A binder for this DUF6795 domain-containing protein from Gammaproteobacteria faces a chemically mixed surface. The site lies largely on strands, where aromatic and aliphatic side chains sit among acidic and basic ones. Covering nonpolar groups is generally favorable, but taking water away from a neighboring charge is costly unless that charge finds a partner.

Target sequence: MVSFFGLKRYDVELSPPVKGRITDNGEPVVGAEVVRELFYAGYDKKNALFDSSTTNDNGEFEFDEKIIKSRAPGDIFGQNSMVFQDIYIEKKTEKLSDEDKYYWLWCTRKSWPSEDQLNKLMLHLEADLQNKEIQHEVDLSKNGGRSDQPIISLCYFKDESIKSYYKSKVVENYNELK

The starting design is a helical minibinder of 76 residues: VELDEEVARAAVERFLEQIGADLGSQPDELVQEFRDYFAEAILEQEADPDDDELVGRAYRYALLRHDRAVRVRRRQ

The predicted pose of the binder on its target:
């Protein structure tokens, strides 16, 4: 008994599988590097994990799930370490050091363990580069989660559990943003 | 303009008190993003500065924007 005390490790999902498709004014974006950046202090307090996917002839990209081993204390007393998830494309711009130099397809911080509702959204990261950046808030309360899980994304998600905002104003129909 | 900044500051303090946090412990950039959100809402949308739902939404936006900015700078 004592020999196993405090040695337990958990599989922590930093990301589910991801699938998406990128267009620019309706045309597939081919050969773009999509970067996935994942941070979890319960695994590495200093460094994020990175990988990338290149869009194909149809503008599509994908990532495998990412699971790591961790002894994070959050598993003992319900203390949750946050998982930070960013998926983005660097803009082709001459401005250096401009913090607006990325197209953000998915930007959030979330609790572990993962939520099926969020994982389903990450299988449909579909965006046009001309889209406006949206603040989505997902109601996860049916499964015991928070009612206002925030996501910042260029993706125009449609789901009955999502409220979407642009510049503080609720968005009822994305065509309003044209 | 000065009035909008005071209203935004009061809203930040009110929300942080509700969640048991202290304004002095919040990064300056997060507070600025929060104020910018409020300025947009009040000036352009004529929003109620005492709307707790707006305050919460502004904070969640600011938090994600701040997290993103920190990560971008560390990659530089």
């Amino acid at each position: 008994m004592v020999s196993f005390f405090g040695l337990k490790r958990y599989d922590v999902e930093l990301s589910p599988p991801v699938k998406g498709r990128i267009t620019d004014n309706g045309e597939p974006v081919v050969g773009a590097e999509v970067v996935r950046e994942l941070f979890y202090a319960g695994y590495d307090k200093k460094n994020a994990l990175f990988d990338s996917s290149t869009t194909n002839d149809n503008g599509e990209f994908e990532f495998d799930e990412k699971i790591i081993k961790s002894r994070a204390p959050g598993d003992i007393f319900g203390q949750n370490s946050m998982v930070f998830q960013d998926i983005y494309i660097e803009k082709k711009t001459e401005k250096l050091s401009d913090e607006d130099k990325y197209y953000w397809l998915w930007c959030t911080r979330k609790s572990w363990p993962s939520e099926d509702q969020l994982n389903k959204l990450m299988l449909h990261l579909e965006a046009d580069l001309q889209n406006k950046e949206i603040q989505h808030e997902v109601d996860l309360s049916k499964n015991g989660g928070r009612s206002d899980q925030p996501i910042i994304s260029l993706c125009y998600f449609k789901d009955e559990s999502i409220k979407s905002y642009y510049k503080s104003k609720v968005v009822e129909n994305y065509n309003e943003l044209k | 303009v000065e009035l909008d900044e005071e209203v935004a500051r009061a809203a930040v303090e009110r929300f942080l008190e509700q969640i048991g946090a202290d304004l002095g412990s919040q990064p300056d950039e997060l507070v600025q993003e929060f104020r910018d959100y409020f300025a947009e809402a009040i000036l352009e949308q004529e929003a109620d500065p005492d709307d707790d739902e707006l305050v919460g939404r502004a904070y969640r936006y600011a938090l994600l924007r701040h997290d993103r900015a920190v990560r971008v700078r560390r990659r530089q």

Every structure and binding outcome here is a computed prediction rather than a measurement. Each variant changes the binder and is compared with the reference, the best design up to that point. Its changes carry forward only if it becomes the new reference.

## Variant 1: E40N+L64F+R68Y

Binder E40, on helix 2, rests against target K167. On helix 3, L64 sits among target T108, R109, P150, I151 and I152, while R68 touches target W104 and C107 and forms a salt bridge with E133.

Predicted binding is greatly reduced, and no reliable pose emerges. Two aromatic rings one turn apart may crowd the interface, but the changes cannot be judged separately.

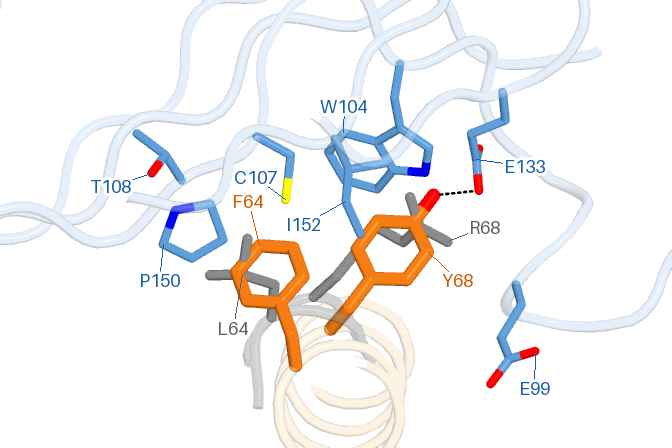
L64F+R68Y is shown with old side chains in gray, new ones in orange and target residues, including W104, E133 and I152, in blue. In every panel, a dashed line is a polar contact in that particular model; a bond that most other predictions lack is treated as absent in the text.

## Variant 2: R68P

Proline replaces the arginine that reaches target W104, C107 and E133. The predicted effect is negative. P68 has no lasting contact, the binder shifts, and its R75 loses a salt bridge to target E37. Proline lacks the backbone NH that a helix needs, so distortion may add to the cost of the missing side chain.

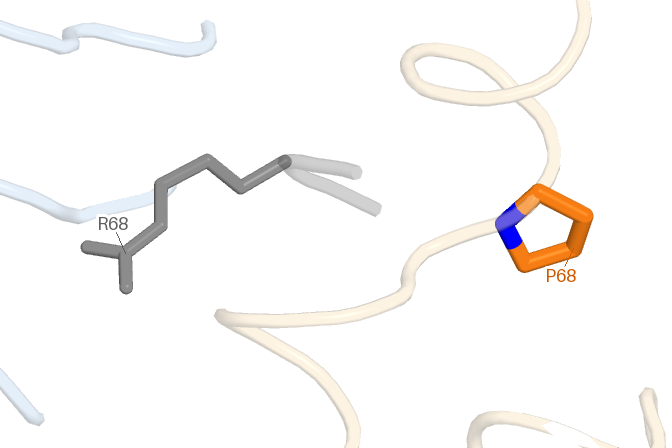
R68P is shown with the old binder superimposed on the new pose.

## Variant 3: Y37H+L64M+R68I

Binder Y37, on helix 2, hydrogen-bonds to target Q135 and touches S168. It changes along with L64, near target P150, and R68, beside target W104.

Predicted binding is essentially unchanged. In a shifted pose, H37 hydrogen-bonds to target E99, M64 keeps most of leucine's neighbors, and I68 meets target D86, W104 and C107. Flexible, nonpolar methionine plausibly stands in for leucine, and a charge at position 68 appears dispensable in this combination.

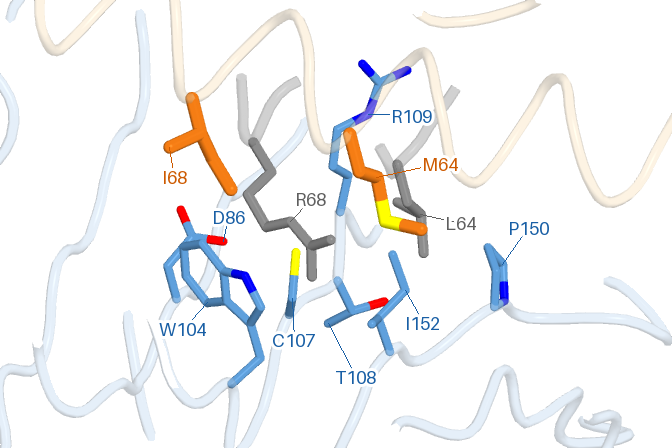
L64M+R68I appears with target residues including W104, C107, P150 and I152.

## Variant 4: R75P

Near the end of helix 3, binder R75 pairs with target E37, lies against F50 and Y88, and hydrogen-bonds to Y88 and Y102. With proline here, predicted binding is reduced. P75 holds none of these contacts, probably because it has neither arginine's reach nor its hydrogen-bond donors.

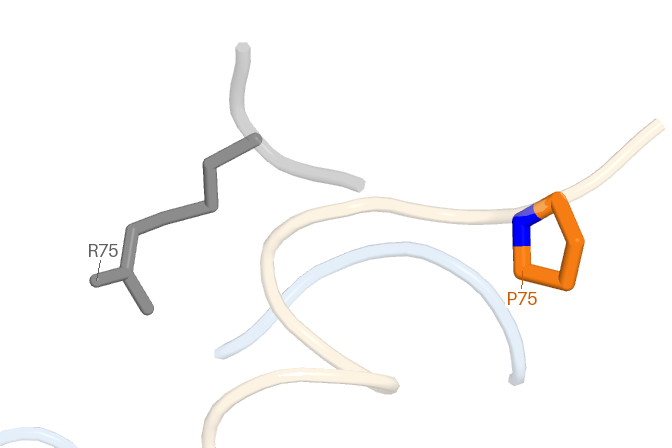
R75P is shown with the old binder overlaid on the new pose.

## Variant 5: R75V

Valine now replaces the same arginine beside target E37, F50, Y88 and Y102. Again the predicted effect is negative. V75 only grazes target F50. Since valine keeps a normal backbone NH, the two substitutions together suggest that arginine's long, charged side chain is what matters.

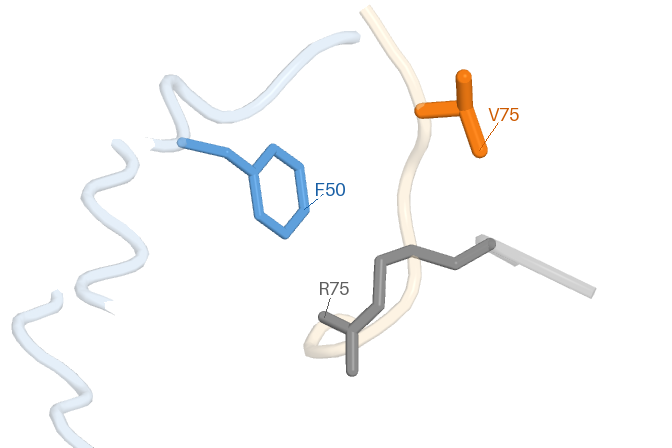
R75V appears beside target F50, with the old binder overlaid on the new pose.

## Variant 6: R57H+L64D+R68L

Binder R57, on helix 3, lies against target E137 and Y165 and makes hydrogen bonds with Q135 and S168. L64 and R68 cover the patch from target P150 to W104.

The predicted effect is strongly negative, and the binder cannot be placed with confidence. Burying aspartate's charge in leucine's largely nonpolar surroundings is a likely cost, though this variant does not isolate it.

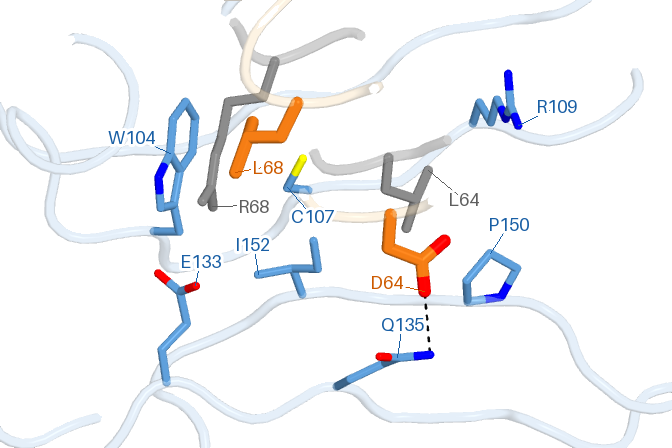
L64D+R68L is drawn with target residues including W104, R109, P150 and I152.

## Variant 7: R57H

Histidine alone replaces the arginine beside target Q135, E137, Y165 and S168. Predicted binding is improved, and this variant succeeds the starting design as the reference.

H57 nestles against target Q135, E137 and Y165 and hydrogen-bonds to E137. Binder E53 also gains a salt bridge to target K163. The compact polar ring may suit this spot, although the rearrangements around it could matter as much.

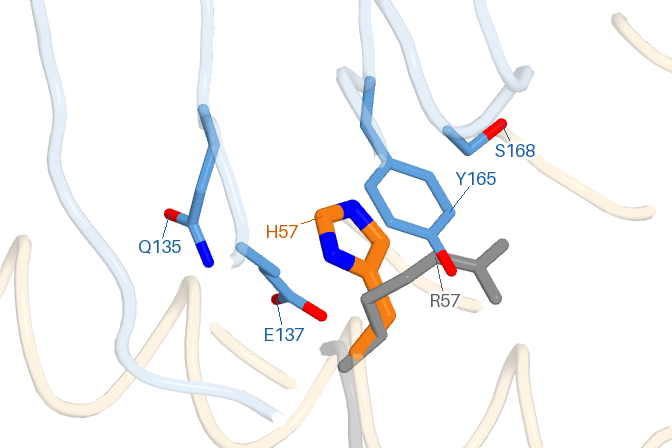
R57H is shown among target Q135, E137, Y165 and S168.

## Variant 8: R60M+L63A+D67N

All three positions lie on helix 3. Binder R60 forms salt bridges with target E137 and D148 and touches P150, L63 leans on target R109, and D67 pairs with that arginine while touching target F84.

Predicted binding is sharply reduced. M60 keeps only target P150, N67 keeps only target F84, and A63 has no stable partner. The lost charge pairing and packing probably explain the drop, but each change's share is unknown.

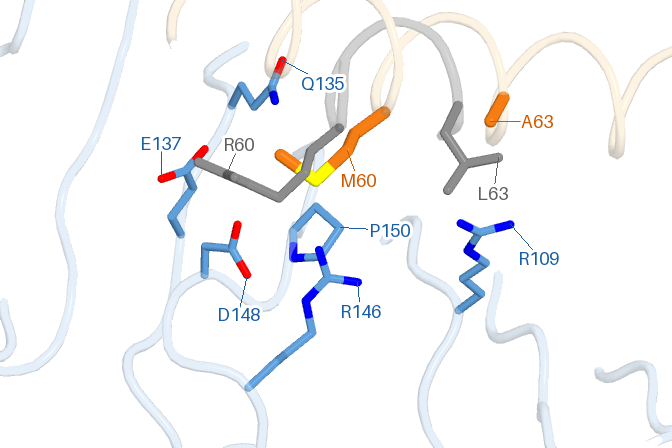
R60M+L63A appears with target residues including R109, E137, D148 and P150.

## Variant 9: D67E

This change lengthens the binder's acidic side chain beside target F84 and R109 by one carbon. The predicted effect is neutral. E67 retains both interactions and adds packing against target R109, so either length seems to fit. The reference keeps D67.

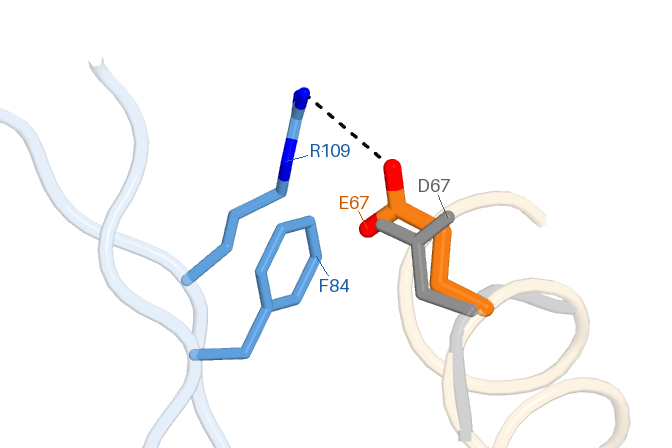
D67E is shown beside target F84 and R109.

## Variant 10: R60P

Proline takes the place of the arginine that bridges target E137 and D148. Predicted binding is greatly reduced, leaving no dependable pose. The change removes a positive charge from an acidic patch and may also bend helix 3, and either could be responsible.

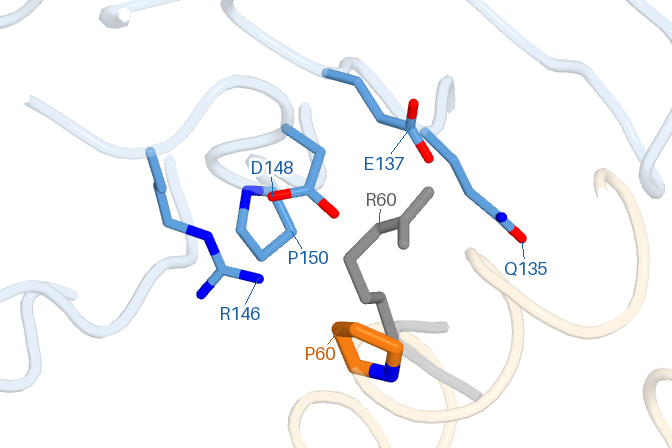
R60P is drawn with target Q135, E137, R146, D148 and P150.

## Variant 11: A47I

Binder A47 lies in the loop before helix 3 and has no regular contact with the target. Isoleucine leaves predicted binding about the same. I47 reaches target S168, while binder Y37 loses its hold on that residue. The change seems to trade one contact for another.

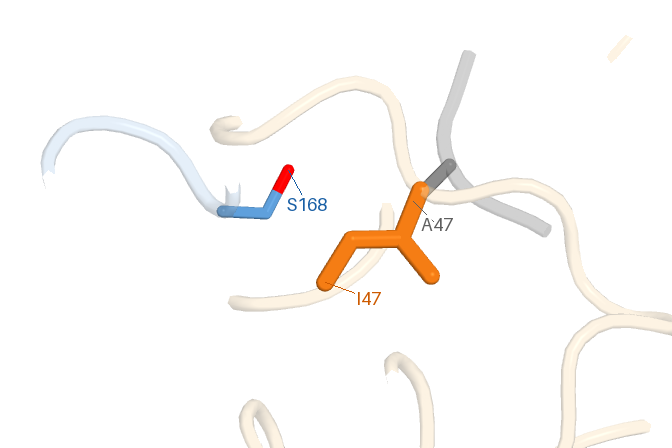
A47I appears beside target S168, with the old binder superimposed on the new pose.

## Variant 12: V72L

Late in helix 3, binder V72 touches target D98, Y102 and W104. With leucine, predicted binding is effectively unchanged. L72 has the same neighbors, which suggests that the extra carbon fits but finds little more to cover.

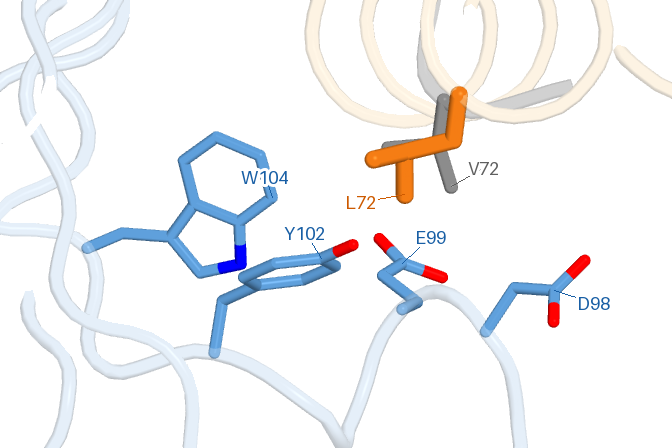
V72L is shown with target D98, E99, Y102 and W104.

## Variant 13: L54E

Binder L54, early in helix 3, only brushes target S168. Replacing it with glutamate has a positive predicted effect, and the new reference carries R57H+L54E.

E54 lies against target S168 and K169 and forms a salt bridge with the lysine, a pairing that plausibly explains the gain. The pose also shifts, bringing binder Q45 to target K167 and S168.

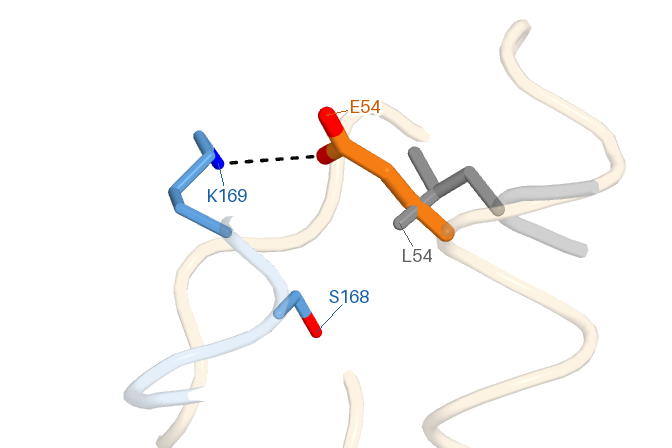
L54E appears beside target S168 and K169.

## Variant 14: Y61W

In the reference, binder Y61 on helix 3 rests on target I152. Tryptophan reduces predicted binding. W61 keeps that contact and adds target Q135, but binder R68 loses the salt bridges it now makes to target E37 and D86. Fitting the larger ring may disturb pairings farther along the helix.

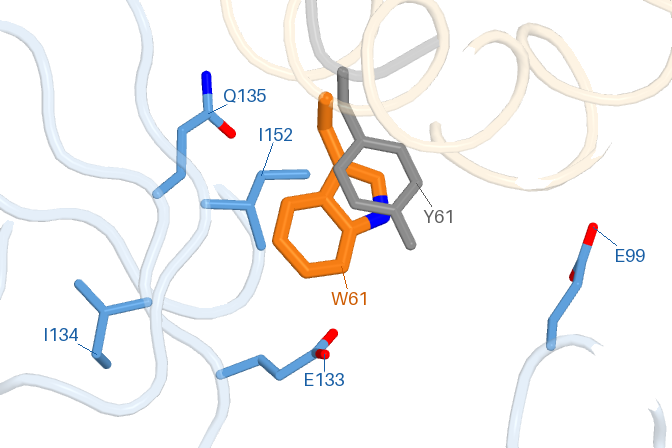
Y61W is drawn with target residues including E133, Q135 and I152.

## Variant 15: D28P+Q45F+H57R

On helix 2, binder D28 has no consistent target contact, while Q45 touches target K167 and hydrogen-bonds to S168. Binder H57 hydrogen-bonds to target Q135 and S168 and lies against Y165.

The predicted effect is negative. P28 stays out of contact, F45 meets target K167 and S168 without a hydrogen bond, and R57 contacts target Q135, E137 and Y165. Lost hydrogen bonds or a proline in helix 2 could account for the decline, so no single change can be blamed.

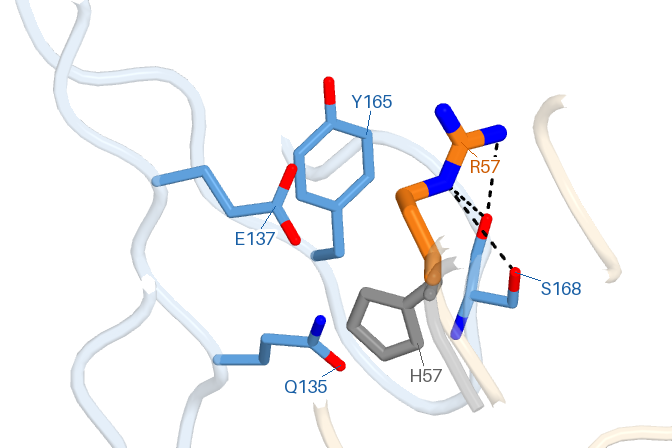
H57R is shown among target Q135, E137, Y165 and S168.

## Variant 16: E53K+L64K+R68Q

Binder E53, on helix 3, pairs with target K163 and hydrogen-bonds to Y165. L64 occupies the patch around target R109 and P150, and R68 bridges to target E37, D86 and D98 while touching W104.

Predicted binding is much reduced, with no trustworthy pose to inspect. Both lysines would face positive target residues, and glutamine cannot form salt bridges, so several penalties may be adding up.

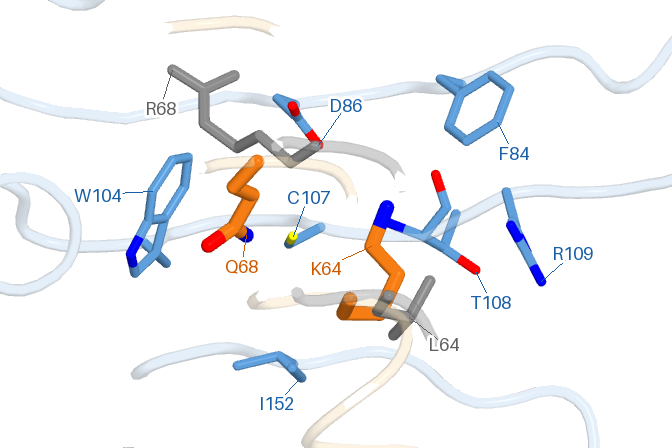
L64K+R68Q appears with target residues including D86, W104, R109 and I152.

## Variant 17: H57R+Y61R+D67E

Binder H57 contacts target Q135, Y165 and S168, Y61 rests on target I152, and D67 meets target F84 and R109. Together, the changes improve predicted binding, and this variant becomes the reference.

R61 keeps the contact with target I152 and adds a salt bridge to E133. R57 lies against target E137 and Y165, and E67 still pairs with target R109. Arginine at 61 is an attractive explanation, since its stem can pack while its tip pairs with an acid, but that change is never tested alone.

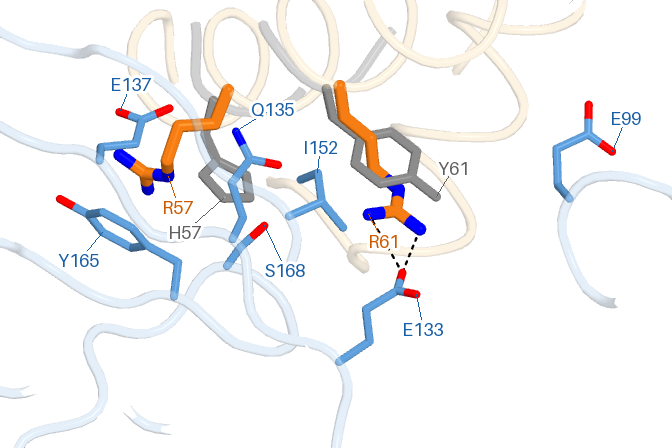
H57R+Y61R is drawn with target residues including E133, E137, I152 and Y165.

## Variant 18: E67M

Methionine replaces the glutamate that touches target F84 and pairs with R109. Predicted binding is about unchanged, so the reference retains E67. M67 contacts only target F84. The salt bridge may be worth little here, or nonpolar contact with the ring may offset its loss.

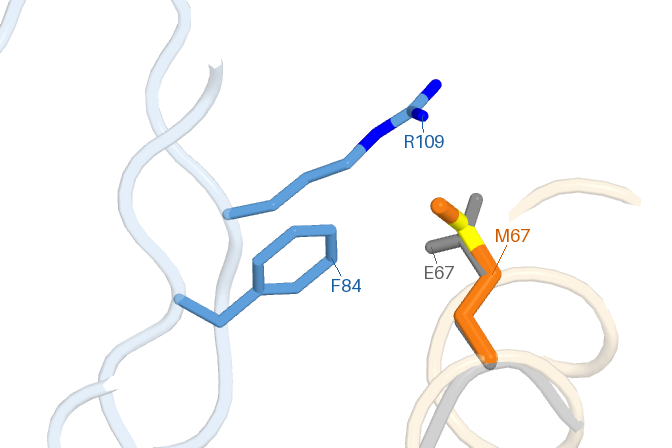
E67M is shown beside target F84 and R109.

## What this target wants from a binder

The best design is variant 17, whose predicted binding is greatly improved over the start and whose interface is modelled with confidence. It carries L54E+Y61R+D67E, with position 57 back at its original arginine.

Final sequence: VELDEEVARAAVERFLEQIGADLGSQPDELVQEFRDYFAEAILEQEADPDDDEEVGRAYRRALLRHERAVRVRRRQ

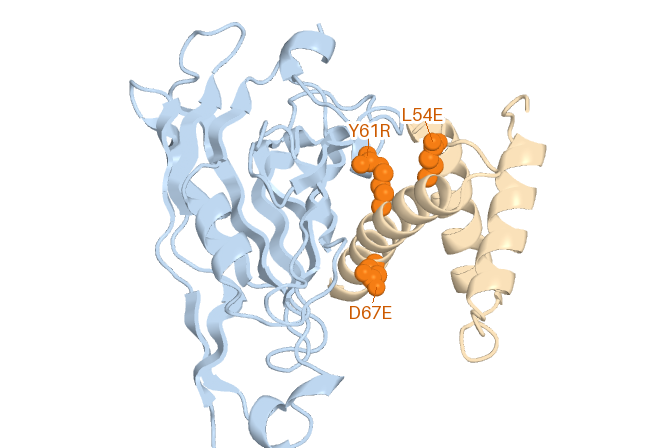
The final complex shows the target in pale blue, the binder in pale orange and the side chains that differ from the start as orange spheres.

The predictions favor an intact helix 3 that offers long, positive side chains to the target's acids. Binder R60 pairs with target E137 and D148, R61 with target E133, R68 with target E37 and D86, R71 with target D86, and R75 with target E37. Each also lies against a nonpolar residue. The case for arginine is clearest at 75, whereas 71 is untested and 68 accepts isoleucine in one combination.

Amid these charges, binder position 64 appears to want leucine or a similar flexible, nonpolar residue such as methionine. Glutamate is favored over leucine at 54, near the target's K167 to K169 stretch, where binder residues 44 to 46 add polar contacts. There is more freedom at 67 (aspartate, glutamate or methionine) and 72 (valine or leucine), and the choice of histidine or arginine at 57 may depend on its neighbors.

The predictions argue against proline at binder positions 60, 68 and 75, valine at 75, and tryptophan at 61, as well as stripping the contacts from 60, 63 and 67 together. They also disfavor aromatic or charged residues at 64, although those variants always alter 68 and another position too.